A binder to this site on an HTH LytTR-type domain-containing protein had to cover nonpolar side chains scattered among charged ones. The surface combined helix, strand and loop, with valine, leucine and methionine lying near aspartate, glutamate, lysine and arginine. Burying nonpolar groups is generally favorable, but taking water away from a charge is costly unless a polar partner replaces it.

The target sequence was: MAGLAVQTRDLYEDFEVERDILFFKLGSHGQVSFHGQNYNLKKRMSADEVQTLTRHASFVRLKSDCYVNAGKVSSIEDDRLYFGAKDAKSLTVSKRQQQLVRERMGR

The starting binder was an antibody Fv with the sequences: VH: EVQLVESGGGLVQPGGSLRLSCATSGFTLKKYAMSWVRQPPGKALEWLGFIHSKFLMYTTEYSASVKGRFSISRDNSQSILYLQMNTLRAEDSATYYCARGSPYSLKMAYWGQGTSVTVSS VL: DIVMTQSPSSLAVSAGEKVTMSCKSSQSLLFDVFNINFLAWYQQKPGQSPKLLIYWASNRDSGVPDRFTGSGSGTDFTLTINGVQAEDLAVYYCKQSFNKYTFGGGTKLELK

Residues are numbered sequentially along each chain, not by an antibody convention. All structures and outcomes were computed predictions, and none was confirmed by experiment.

In the starting model, heavy-chain CDR-H2 lay against target F15 to V17 and the helix carrying E49 and L53, while light-chain CDR-L1 covered target A47 and V50. Each design was made from, and compared with, the best sequence so far, called the parent sequence.

The first design combined heavy-chain F55Y and S105T with light-chain F98I, and predicted binding was reduced. Heavy-chain F55 had rested among target F15, V17, F34 and K43, with a backbone hydrogen bond to V17, whereas the other two positions only grazed the target. The variant could not be placed reliably, so its contacts offered no explanation.

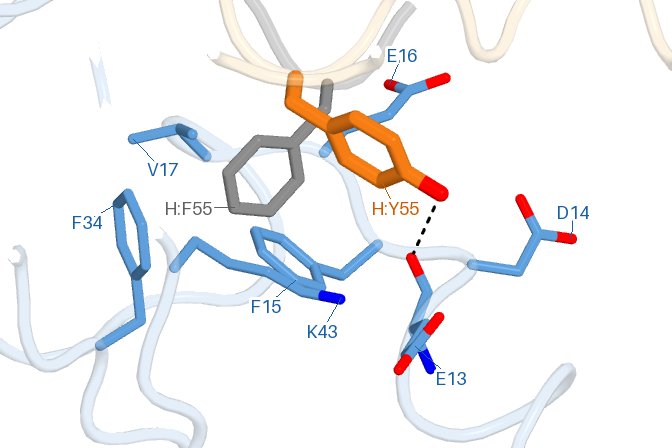
Heavy-chain F55Y is shown near target F15, V17, F34 and K43, with the old side chain gray, the new one orange and the target residues blue. These views use one predicted model apiece and draw its polar contacts as dashes; a bond that most other predictions lack is treated as absent in the text.

Heavy-chain K54D with light-chain V33Y was disfavored by the calculation. The lysine had formed a salt bridge with target E16, and the valine had touched target L26. Aspartate may have turned that attraction into repulsion, although no dependable complex emerged to show it.

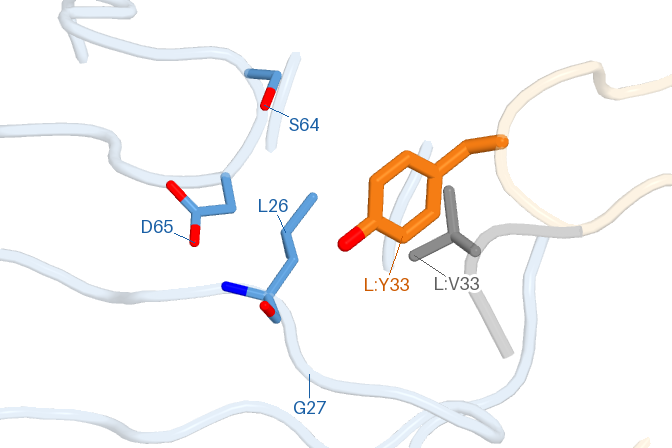
Light-chain V33Y is shown near target L26, G27, S64 and D65.

Heavy-chain F50M and M57Y, together with light-chain F31I and F98Y, reduced predicted binding. In the parent sequence, heavy-chain F50 met target D48, heavy-chain M57 met target H56, and light-chain F31 covered target A47 and V50. The new binding geometry was uncertain, and no single mutation could be blamed.

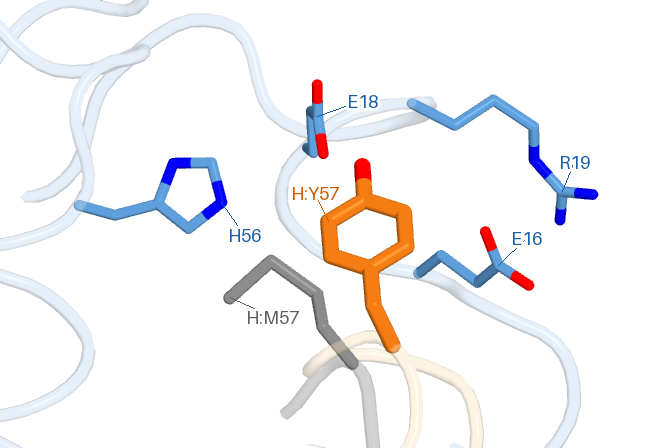
Heavy-chain M57Y is overlaid on the parent pose near target E16, E18, R19 and H56.

The next design carried heavy-chain F50Y and Y104F with light-chain F31Y and I36F, and the calculation disfavored it. Heavy-chain Y104 had lain against target K43 and R44, and light-chain I36 against target H29. Although the mutations mostly added or removed a hydroxyl group, together they left no convincing pose.

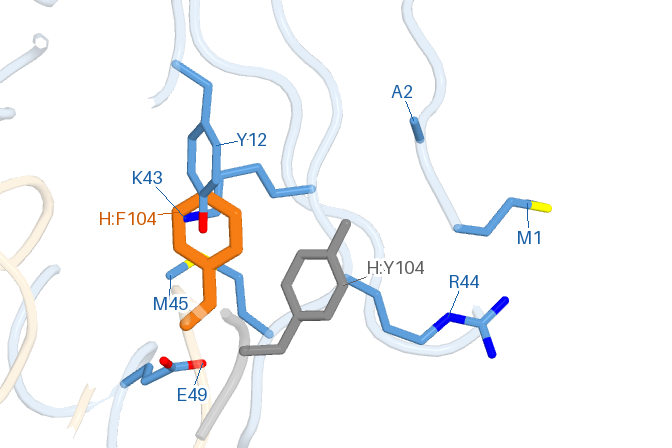
Heavy-chain Y104F is overlaid on the parent pose near target K43, R44, M45 and E49.

With heavy-chain L56E and light-chain V33T, predicted binding was reduced. The leucine had contacted target M45, E49 and L53. Glutamate there would plausibly bury a charge beside another acid, while threonine would offer target L26 a more polar neighbor, but the model was too uncertain to confirm either effect.

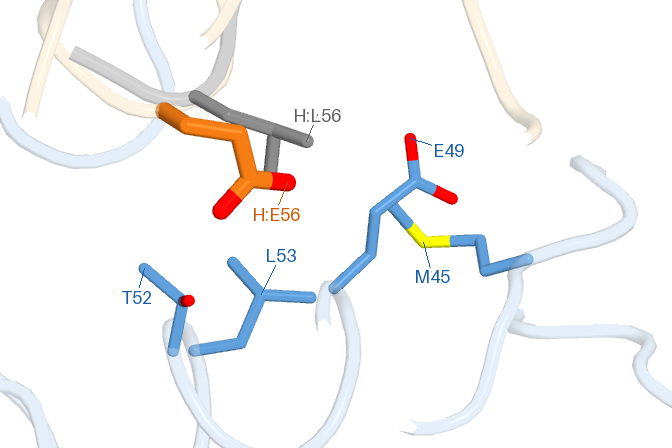
Heavy-chain L56E is overlaid on the parent pose among target M45, E49, T52 and L53.

Heavy-chain F55Y and Y104G left predicted binding essentially unchanged. Tyrosine 55 kept only target K43 as a partner and lost the backbone bond to V17, while glycine 104 gave up target K43 and R44. The antibody shifted, losing contacts with target E13, D48 and E49 but gaining others with E18, A47 and T52, which may have compensated. The parent sequence was retained.

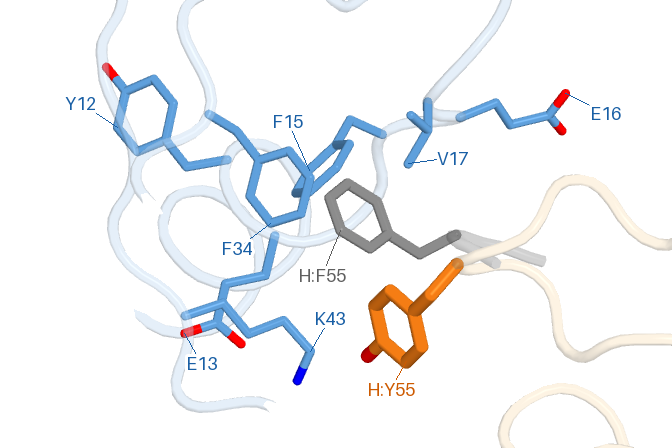
Heavy-chain F55Y is shown with target F15, V17, F34 and K43.

Light-chain V33F, F38W and Y101L were disfavored by the calculation. Light-chain F38 had rested on target S46 and A47, and Y101 had only brushed target D48. Larger side chains at positions 33 and 38 may have crowded the interface, though the variant had no well-defined placement.

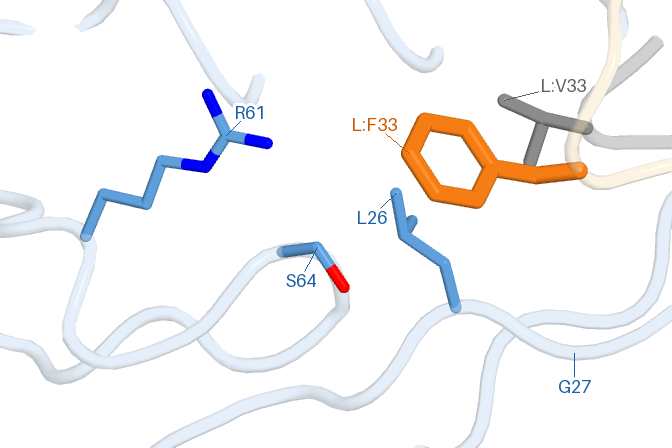
Light-chain V33F is shown near target L26, G27, R61 and S64.

Combining heavy-chain F55S and Y104K with light-chain V33F and F98S reduced predicted binding. Serine removed the ring that had met target F15 and V17, and lysine introduced a positive charge where tyrosine had faced target K43 and R44. Both were plausible costs, but no trustworthy structure resulted.

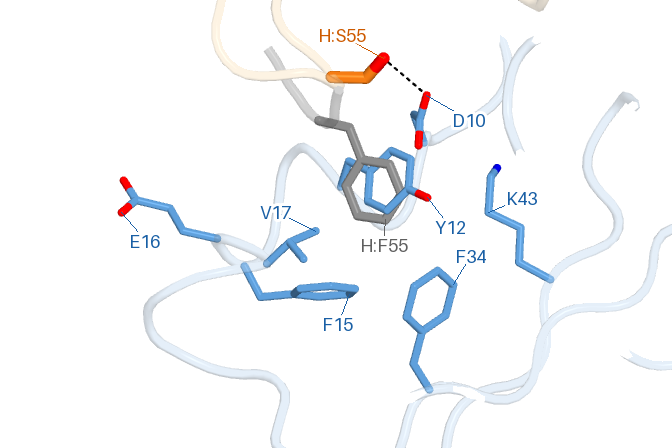
Heavy-chain F55S is shown with target F15, V17, F34 and K43.

Heavy-chain Y104F paired with light-chain F38L was disfavored by the calculation. The pair removed a hydroxyl from the residue beside target K43 and R44, and an aromatic face from target S46 and A47. The new contacts could not be established, leaving the cause unresolved.

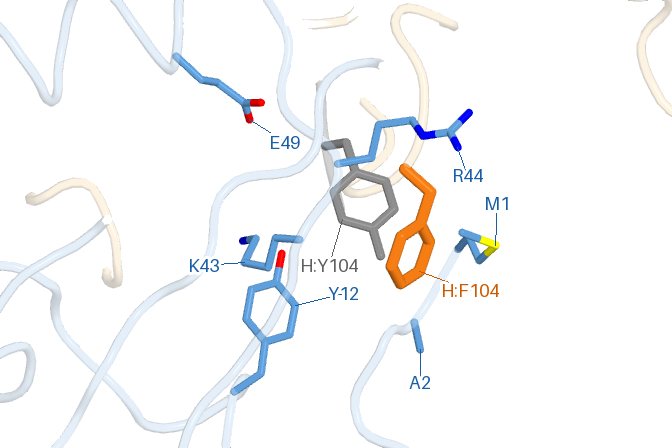
Heavy-chain Y104F is overlaid on the parent pose near target Y12, K43, R44 and E49.

For heavy-chain F55A and Y104K with light-chain V33G and F98L, predicted binding was reduced. Alanine and glycine stripped away nonpolar surface that had met target F15, V17 and L26, which may explain why the antibody found no clear position.

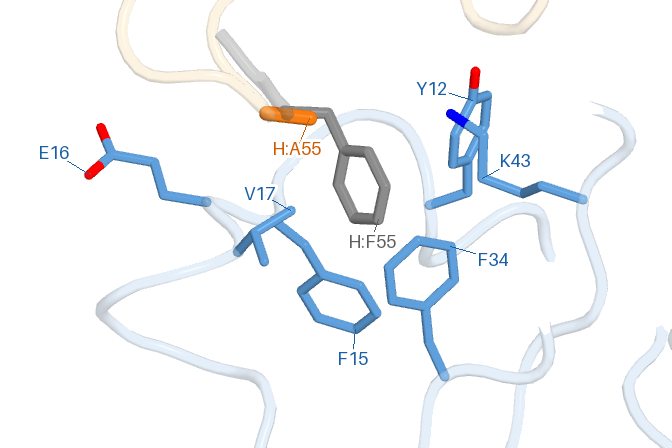
Heavy-chain F55A is overlaid on the parent pose near target F15, V17, F34 and K43.

Heavy-chain F55W with light-chain F38V and F98V also reduced predicted binding. The ring beside target F15 and V17 grew, while the one over target S46 and A47 disappeared. Without a reliable complex, crowding could not be distinguished from lost contact.

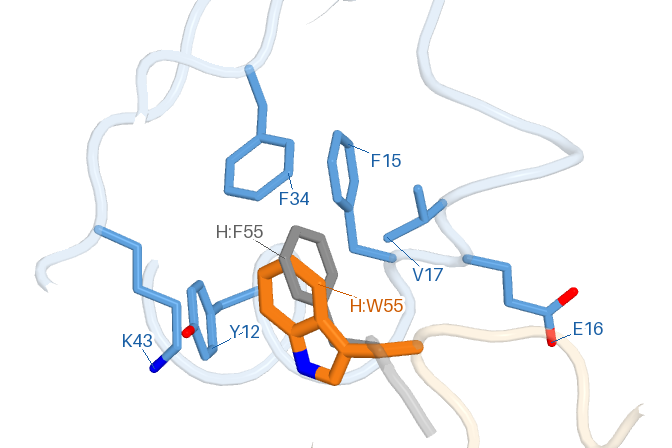
Heavy-chain F55W is shown with target F15, V17, F34 and K43.

Heavy-chain F55M, L56F, M57S and L106N greatly improved predicted binding, and this design became the parent sequence. Methionine 55 kept target F15, V17 and K43 and the backbone bond to V17, exchanging target F34 for M45. Phenylalanine 56 kept target E49 and L53, released M45 and reached V17 and T52. Serine 57 traded contact with target H56 for a hydrogen bond to E16, and asparagine 106 met target D48, where leucine had only skimmed S46.

The antibody also shifted. Light-chain F34 gained target A47, light-chain F38 gained target Q51, and light-chain F98 formed a backbone hydrogen bond with target R55. Heavy-chain F50 and H52 and light-chain V33 lost their hold on target D48, E49 and L26, respectively. A flexible methionine may have made room for the neighboring ring to bridge target V17 and the helix, but no mutation was tested alone.

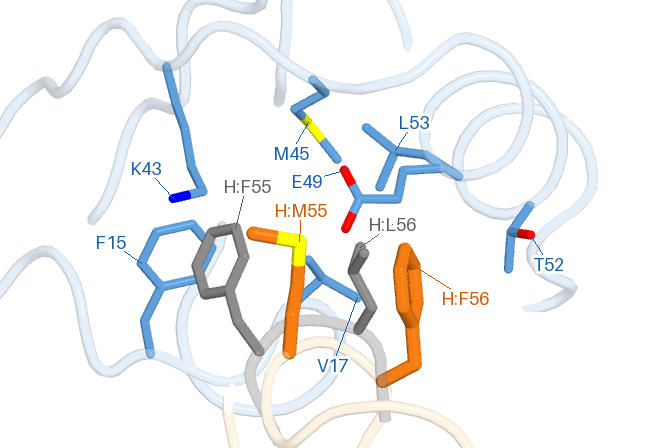
Heavy-chain F55M and L56F are shown among target F15, V17, K43, M45, E49, T52 and L53.

Heavy-chain M55F and S57H sharply reduced predicted binding. They replaced the methionine lying against target V17 and M45 and the serine bonded to target E16, and no credible pose remained. Phenylalanine 55 had been accommodated in the starting loop, so the difficulty may have been fitting rings on both sides of heavy-chain F56.

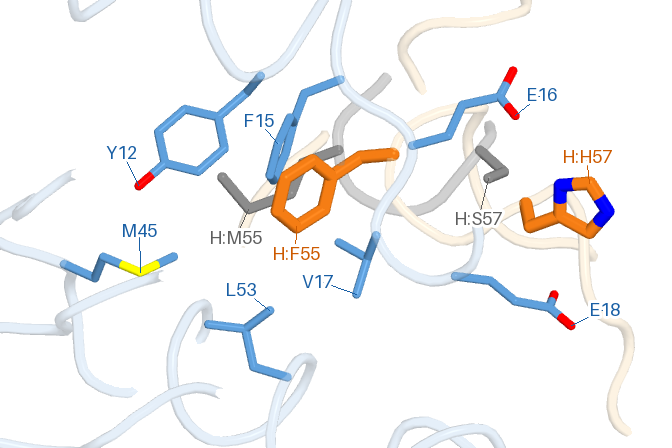
Heavy-chain M55F and S57H are shown near target F15, E16, V17 and M45.

Heavy-chain K107D with light-chain F98Y was favored by the calculation, and both mutations were carried forward. Tyrosine preserved the backbone bonds to target Q51 and R55, still lay against R55, and added a hydrogen bond to it. Light-chain W56 also gained contact with target A47. The lysine had lacked a steady partner, whereas the aspartate sat near the like charge of target D48, so the gain may have come despite that repulsion.

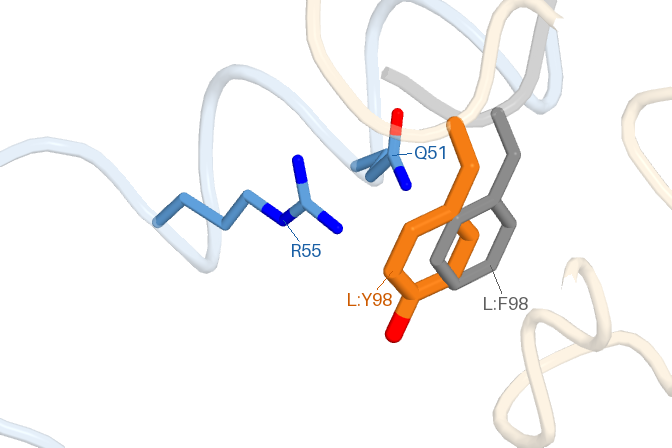
Light-chain F98Y is shown with target Q51 and R55.

Heavy-chain P103D with light-chain V33L and I36V improved predicted binding and gave the new parent sequence. Position 103 had no steady target contact before or after. Leucine 33 extended a glancing contact with target L26 to V50 and T54, and position 36 still only brushed target A47. The benefit may have been indirect, since light-chain F31 gained target A47 and light-chain F34 gained target S46.

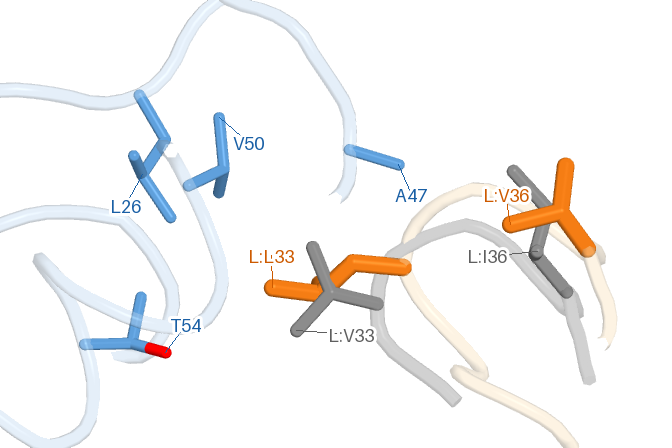
Light-chain V33L and I36V are shown near target L26, A47, V50 and T54.

Heavy-chain K54Y and M55Y with light-chain W56R and Y98Q were disfavored by the calculation. In the heavy chain, position 54 exchanged its salt bridge to target D14 for hydrogen bonds to E13 and D14, and tyrosine 55 bonded to target K43 but no longer packed against V17 or M45. In the light chain, arginine 56 scarcely reached target A47 and D48, which tryptophan had engaged, and glutamine 98 added a bond to target Q51 but lost the packing against R55. The new hydrogen bonds apparently did not repay these losses.

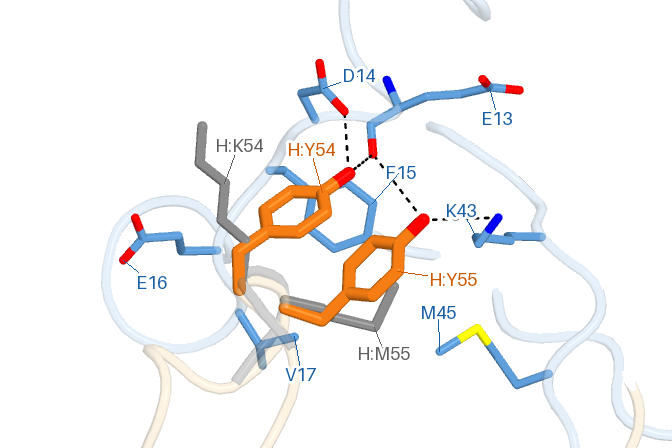
Heavy-chain M55Y and K54Y are shown with target E13, D14, F15, V17, K43 and M45.

With heavy-chain K54T and light-chain F34I, F38Y and N99L, predicted binding was reduced. Threonine touched target D14 without a salt bridge, and isoleucine kept target A47 and V50 but lost G30 and S46. Nearby, light-chain F31 lost target A47 and V50. Tyrosine 38 added a hydrogen bond to the backbone of target A47, and position 99 remained marginal. The lost charge pair and aromatic cover probably outweighed that bond and the contacts gained elsewhere.

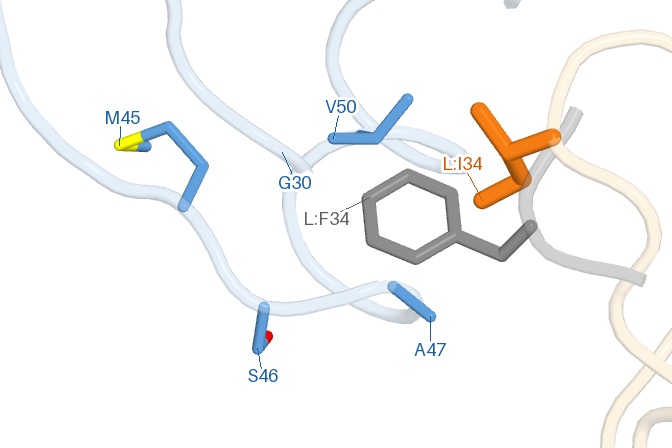
Light-chain F34I is shown with target G30, M45, S46, A47 and V50.

The best design overall carried heavy-chain F55M, L56F, M57S, P103D, L106N and K107D with light-chain V33L, I36V and F98Y. Its interface was modelled with confidence, and its predicted binding was greatly improved over the start.

Its sequences were: VH: EVQLVESGGGLVQPGGSLRLSCATSGFTLKKYAMSWVRQPPGKALEWLGFIHSKMFSYTTEYSASVKGRFSISRDNSQSILYLQMNTLRAEDSATYYCARGSDYSNDMAYWGQGTSVTVSS VL: DIVMTQSPSSLAVSAGEKVTMSCKSSQSLLFDLFNVNFLAWYQQKPGQSPKLLIYWASNRDSGVPDRFTGSGSGTDFTLTINGVQAEDLAVYYCKQSYNKYTFGGGTKLELK

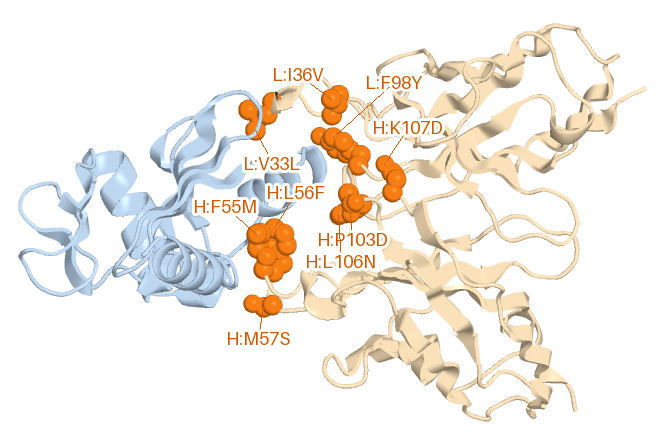
The whole final complex is shown with the target pale blue, the binder pale orange and the side chains that differ from the start as orange spheres.

The predictions favored a binder that fitted the target's nonpolar patches and offered polar partners at their edges. In the heavy chain, this meant a flexible methionine at 55, with its backbone bonded to target V17, and an aromatic residue at 56 spanning target V17 and L53. Around them sat a small hydrogen-bonding residue at 57 for target E16, lysines at 30 and 54 for target D14, and asparagine at 106 against target D48. In the light chain, aromatic residues at 31, 34, 38 and 56 covered the target stretch from S46 to Q51, and tyrosine at 98 lay against target R55.

The calculation disfavored designs that flanked heavy-chain F56 with rings, put an acid at heavy-chain 56, replaced heavy-chain K54, or exchanged the light-chain contact rings for aliphatic or polar side chains. Because every design changed several residues, these preferences applied most securely to the combinations tested.